An arginine on a strand of the putative bacterial regulatory protein OB1501 marked the binding site, together with two more arginines in the adjoining loop.

Target sequence: MNLSLINIGFGNVVSANRIISIVSPESAPIKRIITVARDNNKLVDATYGRRTRAVIITDSDHVVLSAVQPETVGQRVISNDEISDE

Starting nanobody: EVQLVESGGRLVRTGGSLRLSCAASGDISNIFDMGWFRQAPGKEREVVAEINISSGSTWHADFVKGRFTISRDNAKNTVYLQMNSLKPEDTAVYYCAALEKGGDGENYDHWGQGTQVTVSS

Structure prediction before any mutation:
């Protein structure tokens, strides 16, 4: 099975192989991406009401918000890939 | 190690104001976010406000929005919580907490001892 799930906080998961990029929500262009995703019903808010730390852009143009730091999400993807012994 | 020392908690009247301080010391170069949490008797601990150390970006819980403001003095490694328009339901122990770079964000890594805020009617 090649499907891998990455924990993004509060019991939420995302498919690792569907992730295009993991970015910080600090810049105006990224904030605009979030707004567009919300307006198009493609925003998945997984922050559980906490501060957004990572913005996860997927290959379906869904944007997933997480309270987990971008580096931590990225490390979880890397660790999952190492288990797969690429 | 990181050490967090809160101060400023005291008894105030409804409608009053209070400023809490949290001094961070030790190996603080690796801190990503700091925040204020509170726990009232018989209730679960809840996040009040958070601040990113690098960017200064802030976040406040809806129940304190417009009344509380988190801020940081970068020169003093101190985070503040300005609390205005205090209500009896704000009575709680307030904790300062720090999240290290690479932490998961769900749970903060370092906690202070807490400072008691009591709001009388």
């Amino acid at each position: 099975m090649n499907l891998s799930l990455i924990n993004i906080g509060f019991g939420n998961v995302v498919s690792a192989n569907r992730i295009i990029s993991i970015v910080s929500p600090e810049s105006a262009p990224i904030k605009r991406i979030i707004t567009v995703a919300r307006d198009n019903n493609k925003l998945v808010d997984a922050t559980y009401g906490r501060r957004t730390r990572a913005v996860i852009i997927t290959d379906s143009d869904h944007v997933v918000l997480s309270a987990v730091q971008p580096e931590t999400v990225g490390q979880r993807v890397i660790s999952n890939d190492e288990i797969s012994d690429e | 190690e990181v050490q967090l020392v809160e101060s400023g908690g005291r008894l105030v009247r409804t409608g009053g104001s209070l400023r809490l301080s949290c001094a961070a010391s030790g190996d603080i170069s690796n801190i990503f976010d700091m925040g204020w949490f509170r726990q009232a008797p018989g209730k679960e601990r809840e996040v009040v406000a958070e601040i990113n150390i690098s960017s200064g970006s802030t976040w406040h819980a809806d129940f304190v929005k417009g009344r509380f403001t988190i801020s940081r003095d970068n020169a003093k490694n101190t985070v503040y919580l300005q609390m205005n328009s205090l209500k009896p339901e704000d009575t709680a122990v307030y904790y300062c907490a720090a999240l290290e770079k690479g932490g998961d964000g769900e749970n903060y890594d370092h906690w202070g001892q807490g400072t008691q805020v009591t709001v009388s009617s």

Both chains are numbered sequentially, without an antibody scheme. All structures were modeled, and the effects on binding are estimates that no experiment has tested.

At the start, binder D33 and E50 formed salt bridges within the target's cluster of R50, R51 and R53, while the CDR3 backbone hydrogen-bonded to target Q69 and T72. Each step edited the template, the best nanobody up to that point.

## Step 1: S57→D

S57→D in CDR2 left predicted affinity about the same. Serine's hydrogen bond to target E26 gave way to a close approach of like charges, perhaps offset by a new backbone hydrogen bond between binder D104 and target V68. The edit was set aside.

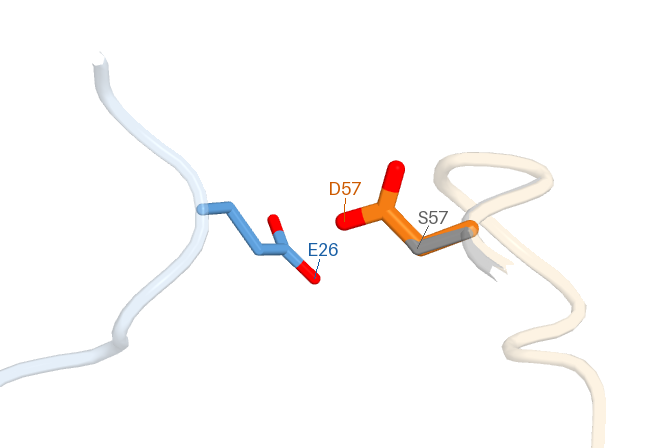
S57→D beside target E26, with the old side chain gray, the new one orange and the target blue. These views use one predicted model apiece and draw its polar contacts as dashes; the text follows the consensus of the predictions, so the two can differ.

## Step 2: F32→D, D33→E, G105→D

Predicted affinity decreased with F32→D, D33→E and G105→D, and the template stood. The original residues had, respectively, packed against target R53 and Q69, paired with R51 and R53, and made a backbone hydrogen bond to R50. The variant could not be placed reliably, and no single edit could be blamed.

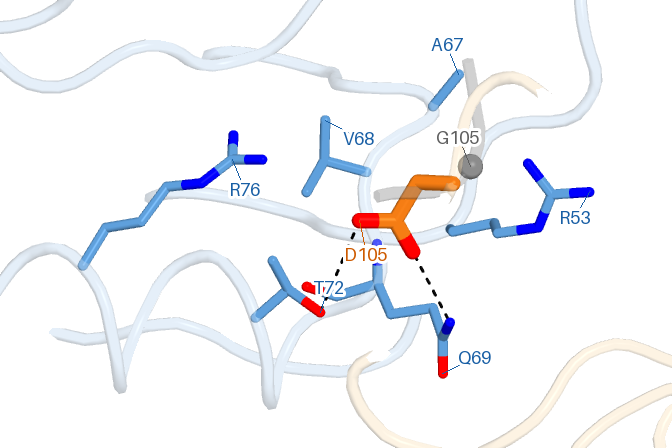
G105→D with target R53, V68, Q69 and nearby residues.

## Step 3: N52→H

N52→H in CDR2 brought a predicted gain and entered the template. Asparagine had only grazed target R51. Histidine hydrogen-bonded to it and lay against target E26 and R51, so its polar ring probably filled space that the smaller amide had left open.

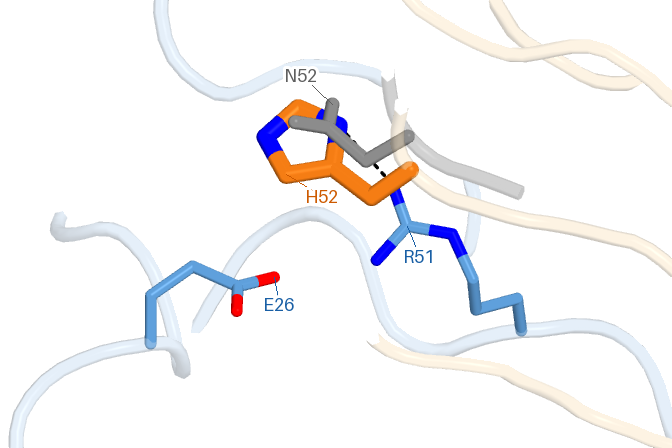
N52→H with target E26 and R51.

## Step 4: Y108→W

With Y108→W in CDR3, predicted affinity was lower, and tyrosine stayed. It had hydrogen-bonded to target R53. Tryptophan is bulkier and lacks the hydroxyl, which may explain why the variant's pose was uncertain.

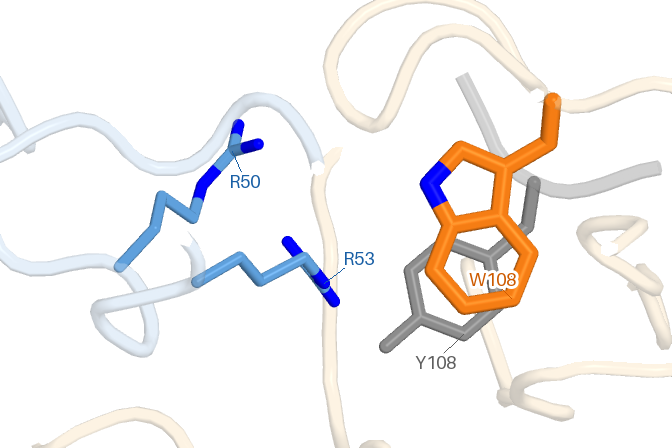
Y108→W with target R50 and R53.

## Step 5: F32→Y, S57→D, D104→P

Together, F32→Y, S57→D and D104→P made little difference to predicted affinity and were not kept. Y32 packed as phenylalanine had, and D57 sat against target E26, which gained a hydrogen bond from binder H52. P104 exchanged aspartate's contacts with target V68, Q69 and R76 for a backbone hydrogen bond to R76, while neighboring glycines lost hydrogen bonds. Gains and losses may have canceled.

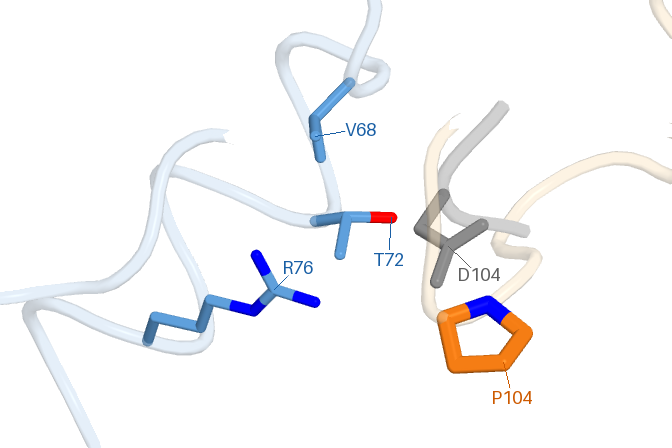
D104→P with target V68, T72 and R76.

## Step 6: S55→E

Predicted affinity held steady after S55→E, so the template kept serine. Packing against target E26 replaced a hydrogen bond to it, suggesting that this CDR2 bond contributed little.

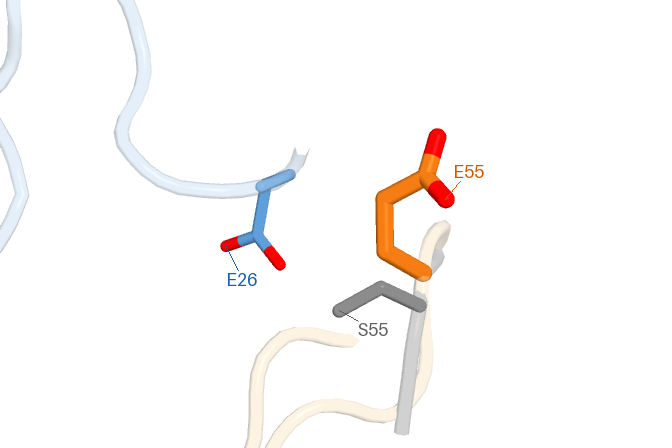
S55→E beside target E26.

## Step 7: E50→Y, E106→D, Y108→Q

E50→Y, E106→D and Y108→Q produced a large predicted loss and were dropped. Binder E50 had formed salt bridges with target R50 and R53, E106 had reached target G9 and F10, and Y108 had bonded to target R53. No dependable pose emerged. Lost charge, shorter reach or the missing ring could each have contributed.

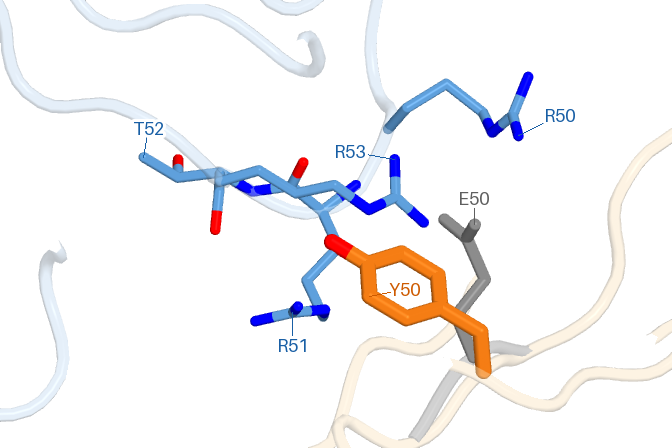
E50→Y, overlaid on the earlier design's pose, with target R50, R51, T52 and R53.

## Step 8: D104→P

D104→P alone left predicted affinity essentially level and was not adopted. Aspartate's salt bridge to target R76 and backbone bonds to target V68 and Q69 gave way to a backbone bond to R76, and other contacts shifted. Proline cannot donate a backbone hydrogen bond, but its rigidity may have compensated.

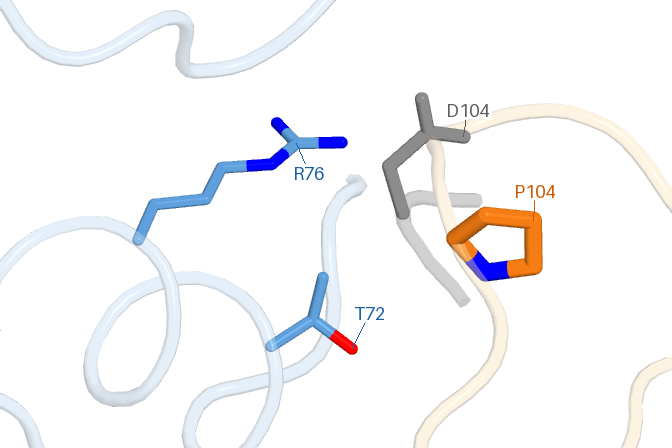
D104→P with target T72 and R76, the old binder overlaid on the new pose.

## Step 9: D33→A

D33→A in CDR1 decreased predicted affinity sharply and was discarded. Alanine removed the carboxylate that had bridged target R51 and R53, and the complex could no longer be modeled with confidence. That charge pairing appeared to anchor the interface.

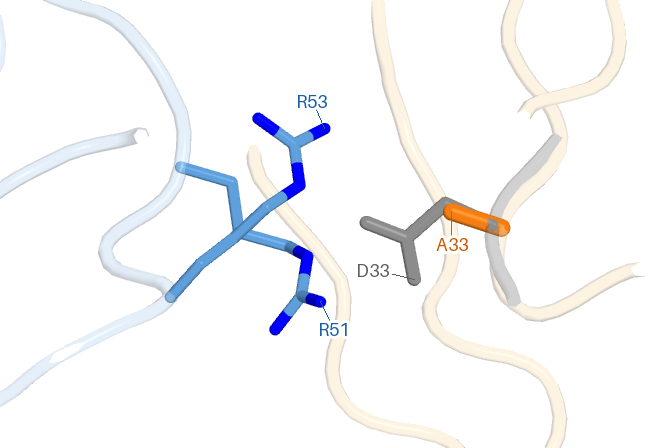
D33→A, overlaid on the earlier design's pose, with target R51 and R53.

## Step 10: G105→P

G105→P gave no clear predicted change, and glycine remained. Proline preserved the backbone bond to target R50 and added packing against target A67. Elsewhere, CDR3 lost hydrogen bonds to target T72 and packing against V68, plausibly an even trade.

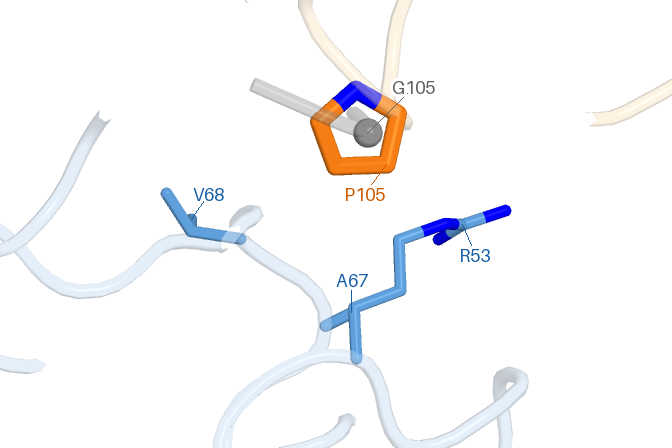
G105→P with target R53, A67 and V68.

## Step 11: F32→Q, D104→T

The variant carrying F32→Q and D104→T was expected to be a weaker binder and went no further. It gave up the ring lying against target R53 and Q69 and the charge paired with target R76. Its placement was too uncertain to show what replaced them.

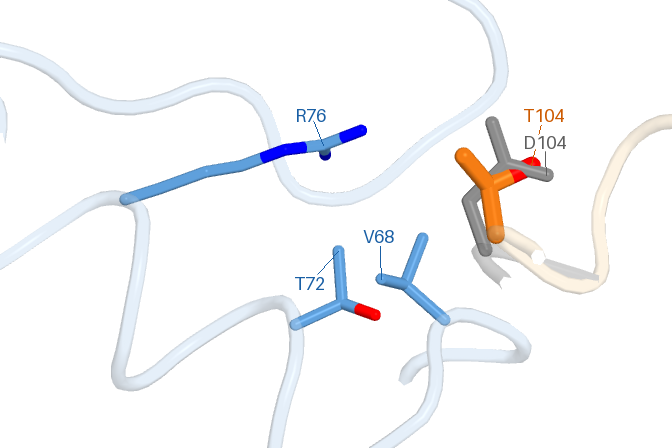
D104→T with target V68, T72 and R76.

## Step 12: F32→H, H52→E, G102→L

F32→H, H52→E and G102→L led to a predicted loss, leaving the template unchanged. H32 hydrogen-bonded to target Q69, E52 paired with target R51, and L102 touched target E71. However, the former ring packing at 32 and 52 disappeared, as did binder E50's contacts with target R51, and these losses may have outweighed the additions.

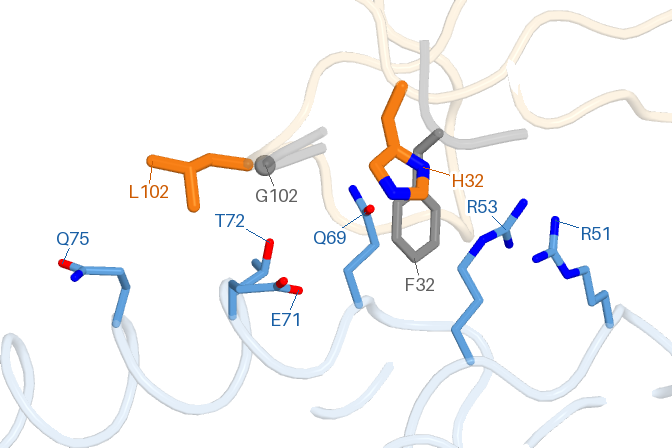
G102→L and F32→H with target R53, Q69, E71, T72 and nearby residues.

## Step 13: S57→D, G103→S, D104→P

Predicted affinity increased with S57→D, G103→S and D104→P, and all three were carried forward. D57 still lay near target E26 but now formed a salt bridge with target R51. S103 kept the backbone bond to target T72 while losing that to Q69, and P104 again bonded to target R76. The edits at 57 and 104 had each been neutral alone, so either the serine or the combination may have been responsible.

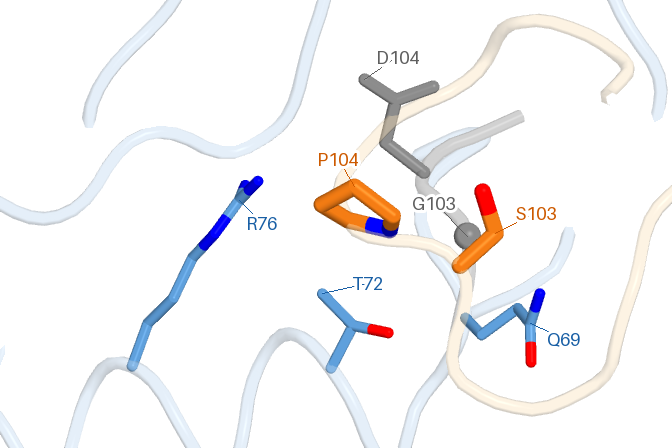
D104→P and G103→S with target Q69, T72 and R76, the old binder overlaid on the new pose.

## Step 14: W59→H

The W59→H variant was expected to be a stronger binder and became the template. Histidine retained tryptophan's packing against target R50 and R51 and hydrogen-bonded to the backbone of target G49, which tryptophan had merely rested against. A smaller, more polar ring seemed to suit this charged loop.

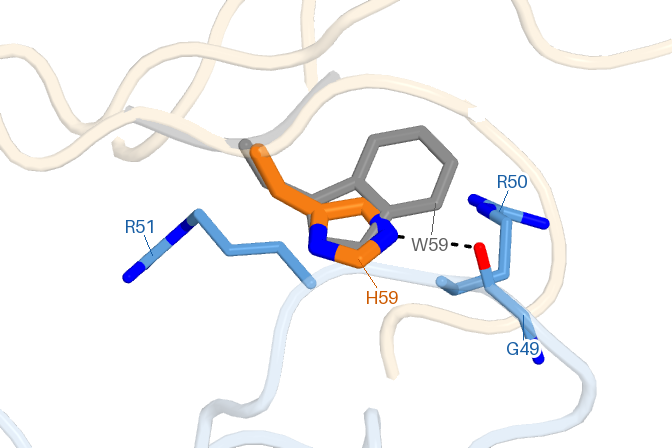
W59→H with target G49, R50 and R51.

## Step 15: Y108→Q

Predicted affinity was far lower with Y108→Q, which was rejected. Tyrosine had lain against target R50 while hydrogen-bonding to target R53, and the variant had no trustworthy pose. Since tryptophan had also fared poorly, the position probably needed both ring and hydroxyl.

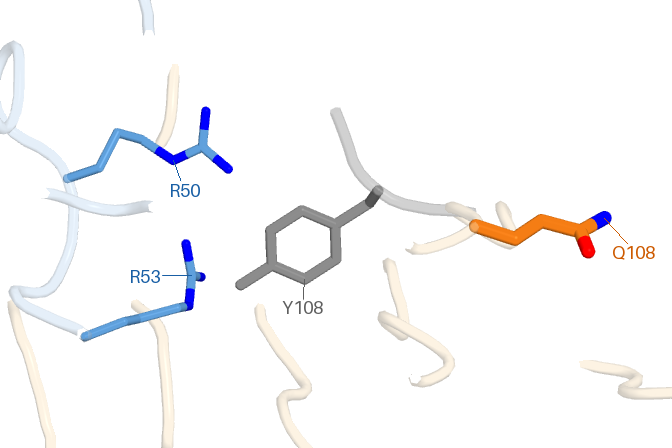
Y108→Q, overlaid on the earlier design's pose, with target R50 and R53.

## Step 16: E50→Q

E50→Q decreased predicted affinity and was not retained. The similarly sized amide kept its contacts with target R51 but lost the salt bridges to target R50 and R53, pointing to a role for the charge. Binder H52 also lost its hydrogen bond to target R51.

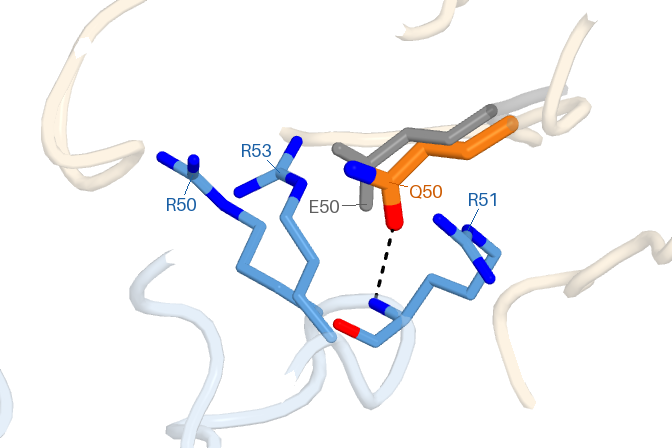
E50→Q with target R50, R51 and R53.

## Step 17: F32→Y, K101→N

F32→Y and K101→N yielded a predicted gain, and both joined the template. Y32 met target R53 and Q69 as phenylalanine had, while N101, like lysine, only brushed target Q69. The contacts did not explain the gain, and neither edit was tried alone.

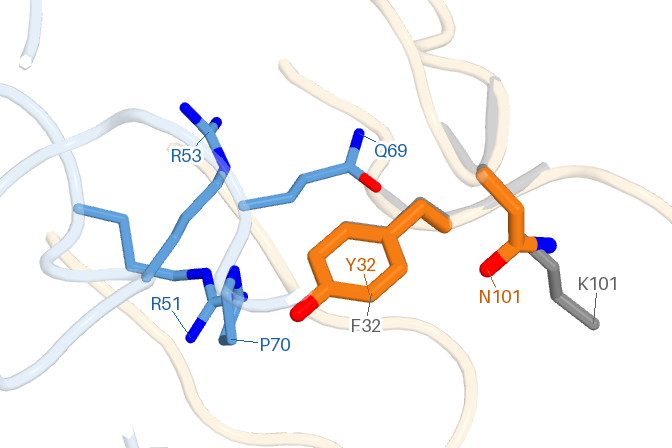
F32→Y and K101→N with target R51, R53, Q69 and P70.

## Step 18: H52→Y

H52→Y caused a large predicted loss, so histidine stayed. Tyrosine still packed against target E26 and R51 but lacked the hydrogen bond to R51. Binder P104 also lost its bond to target R76, despite new bonds elsewhere. The larger ring may have misplaced its polar group and shifted the interface.

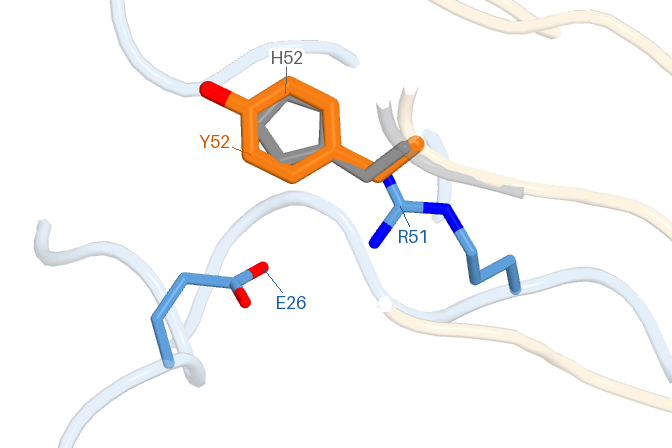
H52→Y with target E26 and R51.

## The resulting design

The template from step 17 was best overall, with far higher predicted affinity than the start. It carried F32→Y, N52→H, S57→D, W59→H, K101→N, G103→S and D104→P.

Final nanobody: EVQLVESGGRLVRTGGSLRLSCAASGDISNIYDMGWFRQAPGKEREVVAEIHISSGDTHHADFVKGRFTISRDNAKNTVYLQMNSLKPEDTAVYYCAALENGSPGENYDHWGQGTQVTVSS

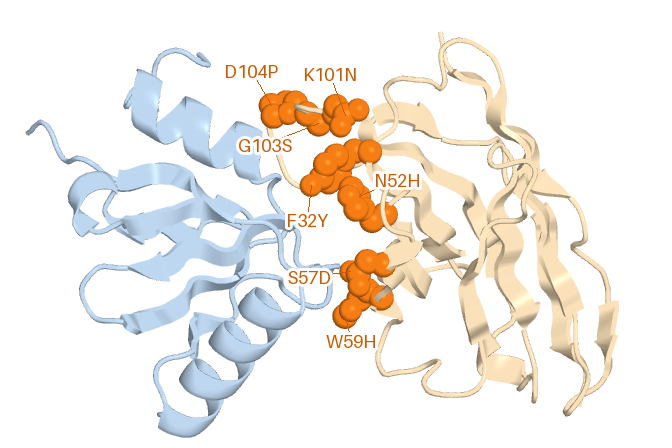
The whole final complex, with the target pale blue, the binder pale orange and side chains that differ from the start as orange spheres.

The predictions favored meeting the target's arginines with acids and rings. Carboxylates at binder 33 and 50 supplied salt bridges, and tyrosine at 108 spanned target R50 and R53. Histidines at 52 and 59 combined packing with hydrogen bonding, while phenylalanine or tyrosine at 32 covered target R53 and Q69.

CDR3 engaged target Q69, T72 and R76 mainly through its backbone and tolerated proline at 104 or 105. Binder D57, S103 and P104 were favored as a set. The predictions argued against neutralizing 33 or 50, replacing Y108 or enlarging H52 to tyrosine and, less certainly because other edits came along, against aspartate, glutamine or histidine at 32.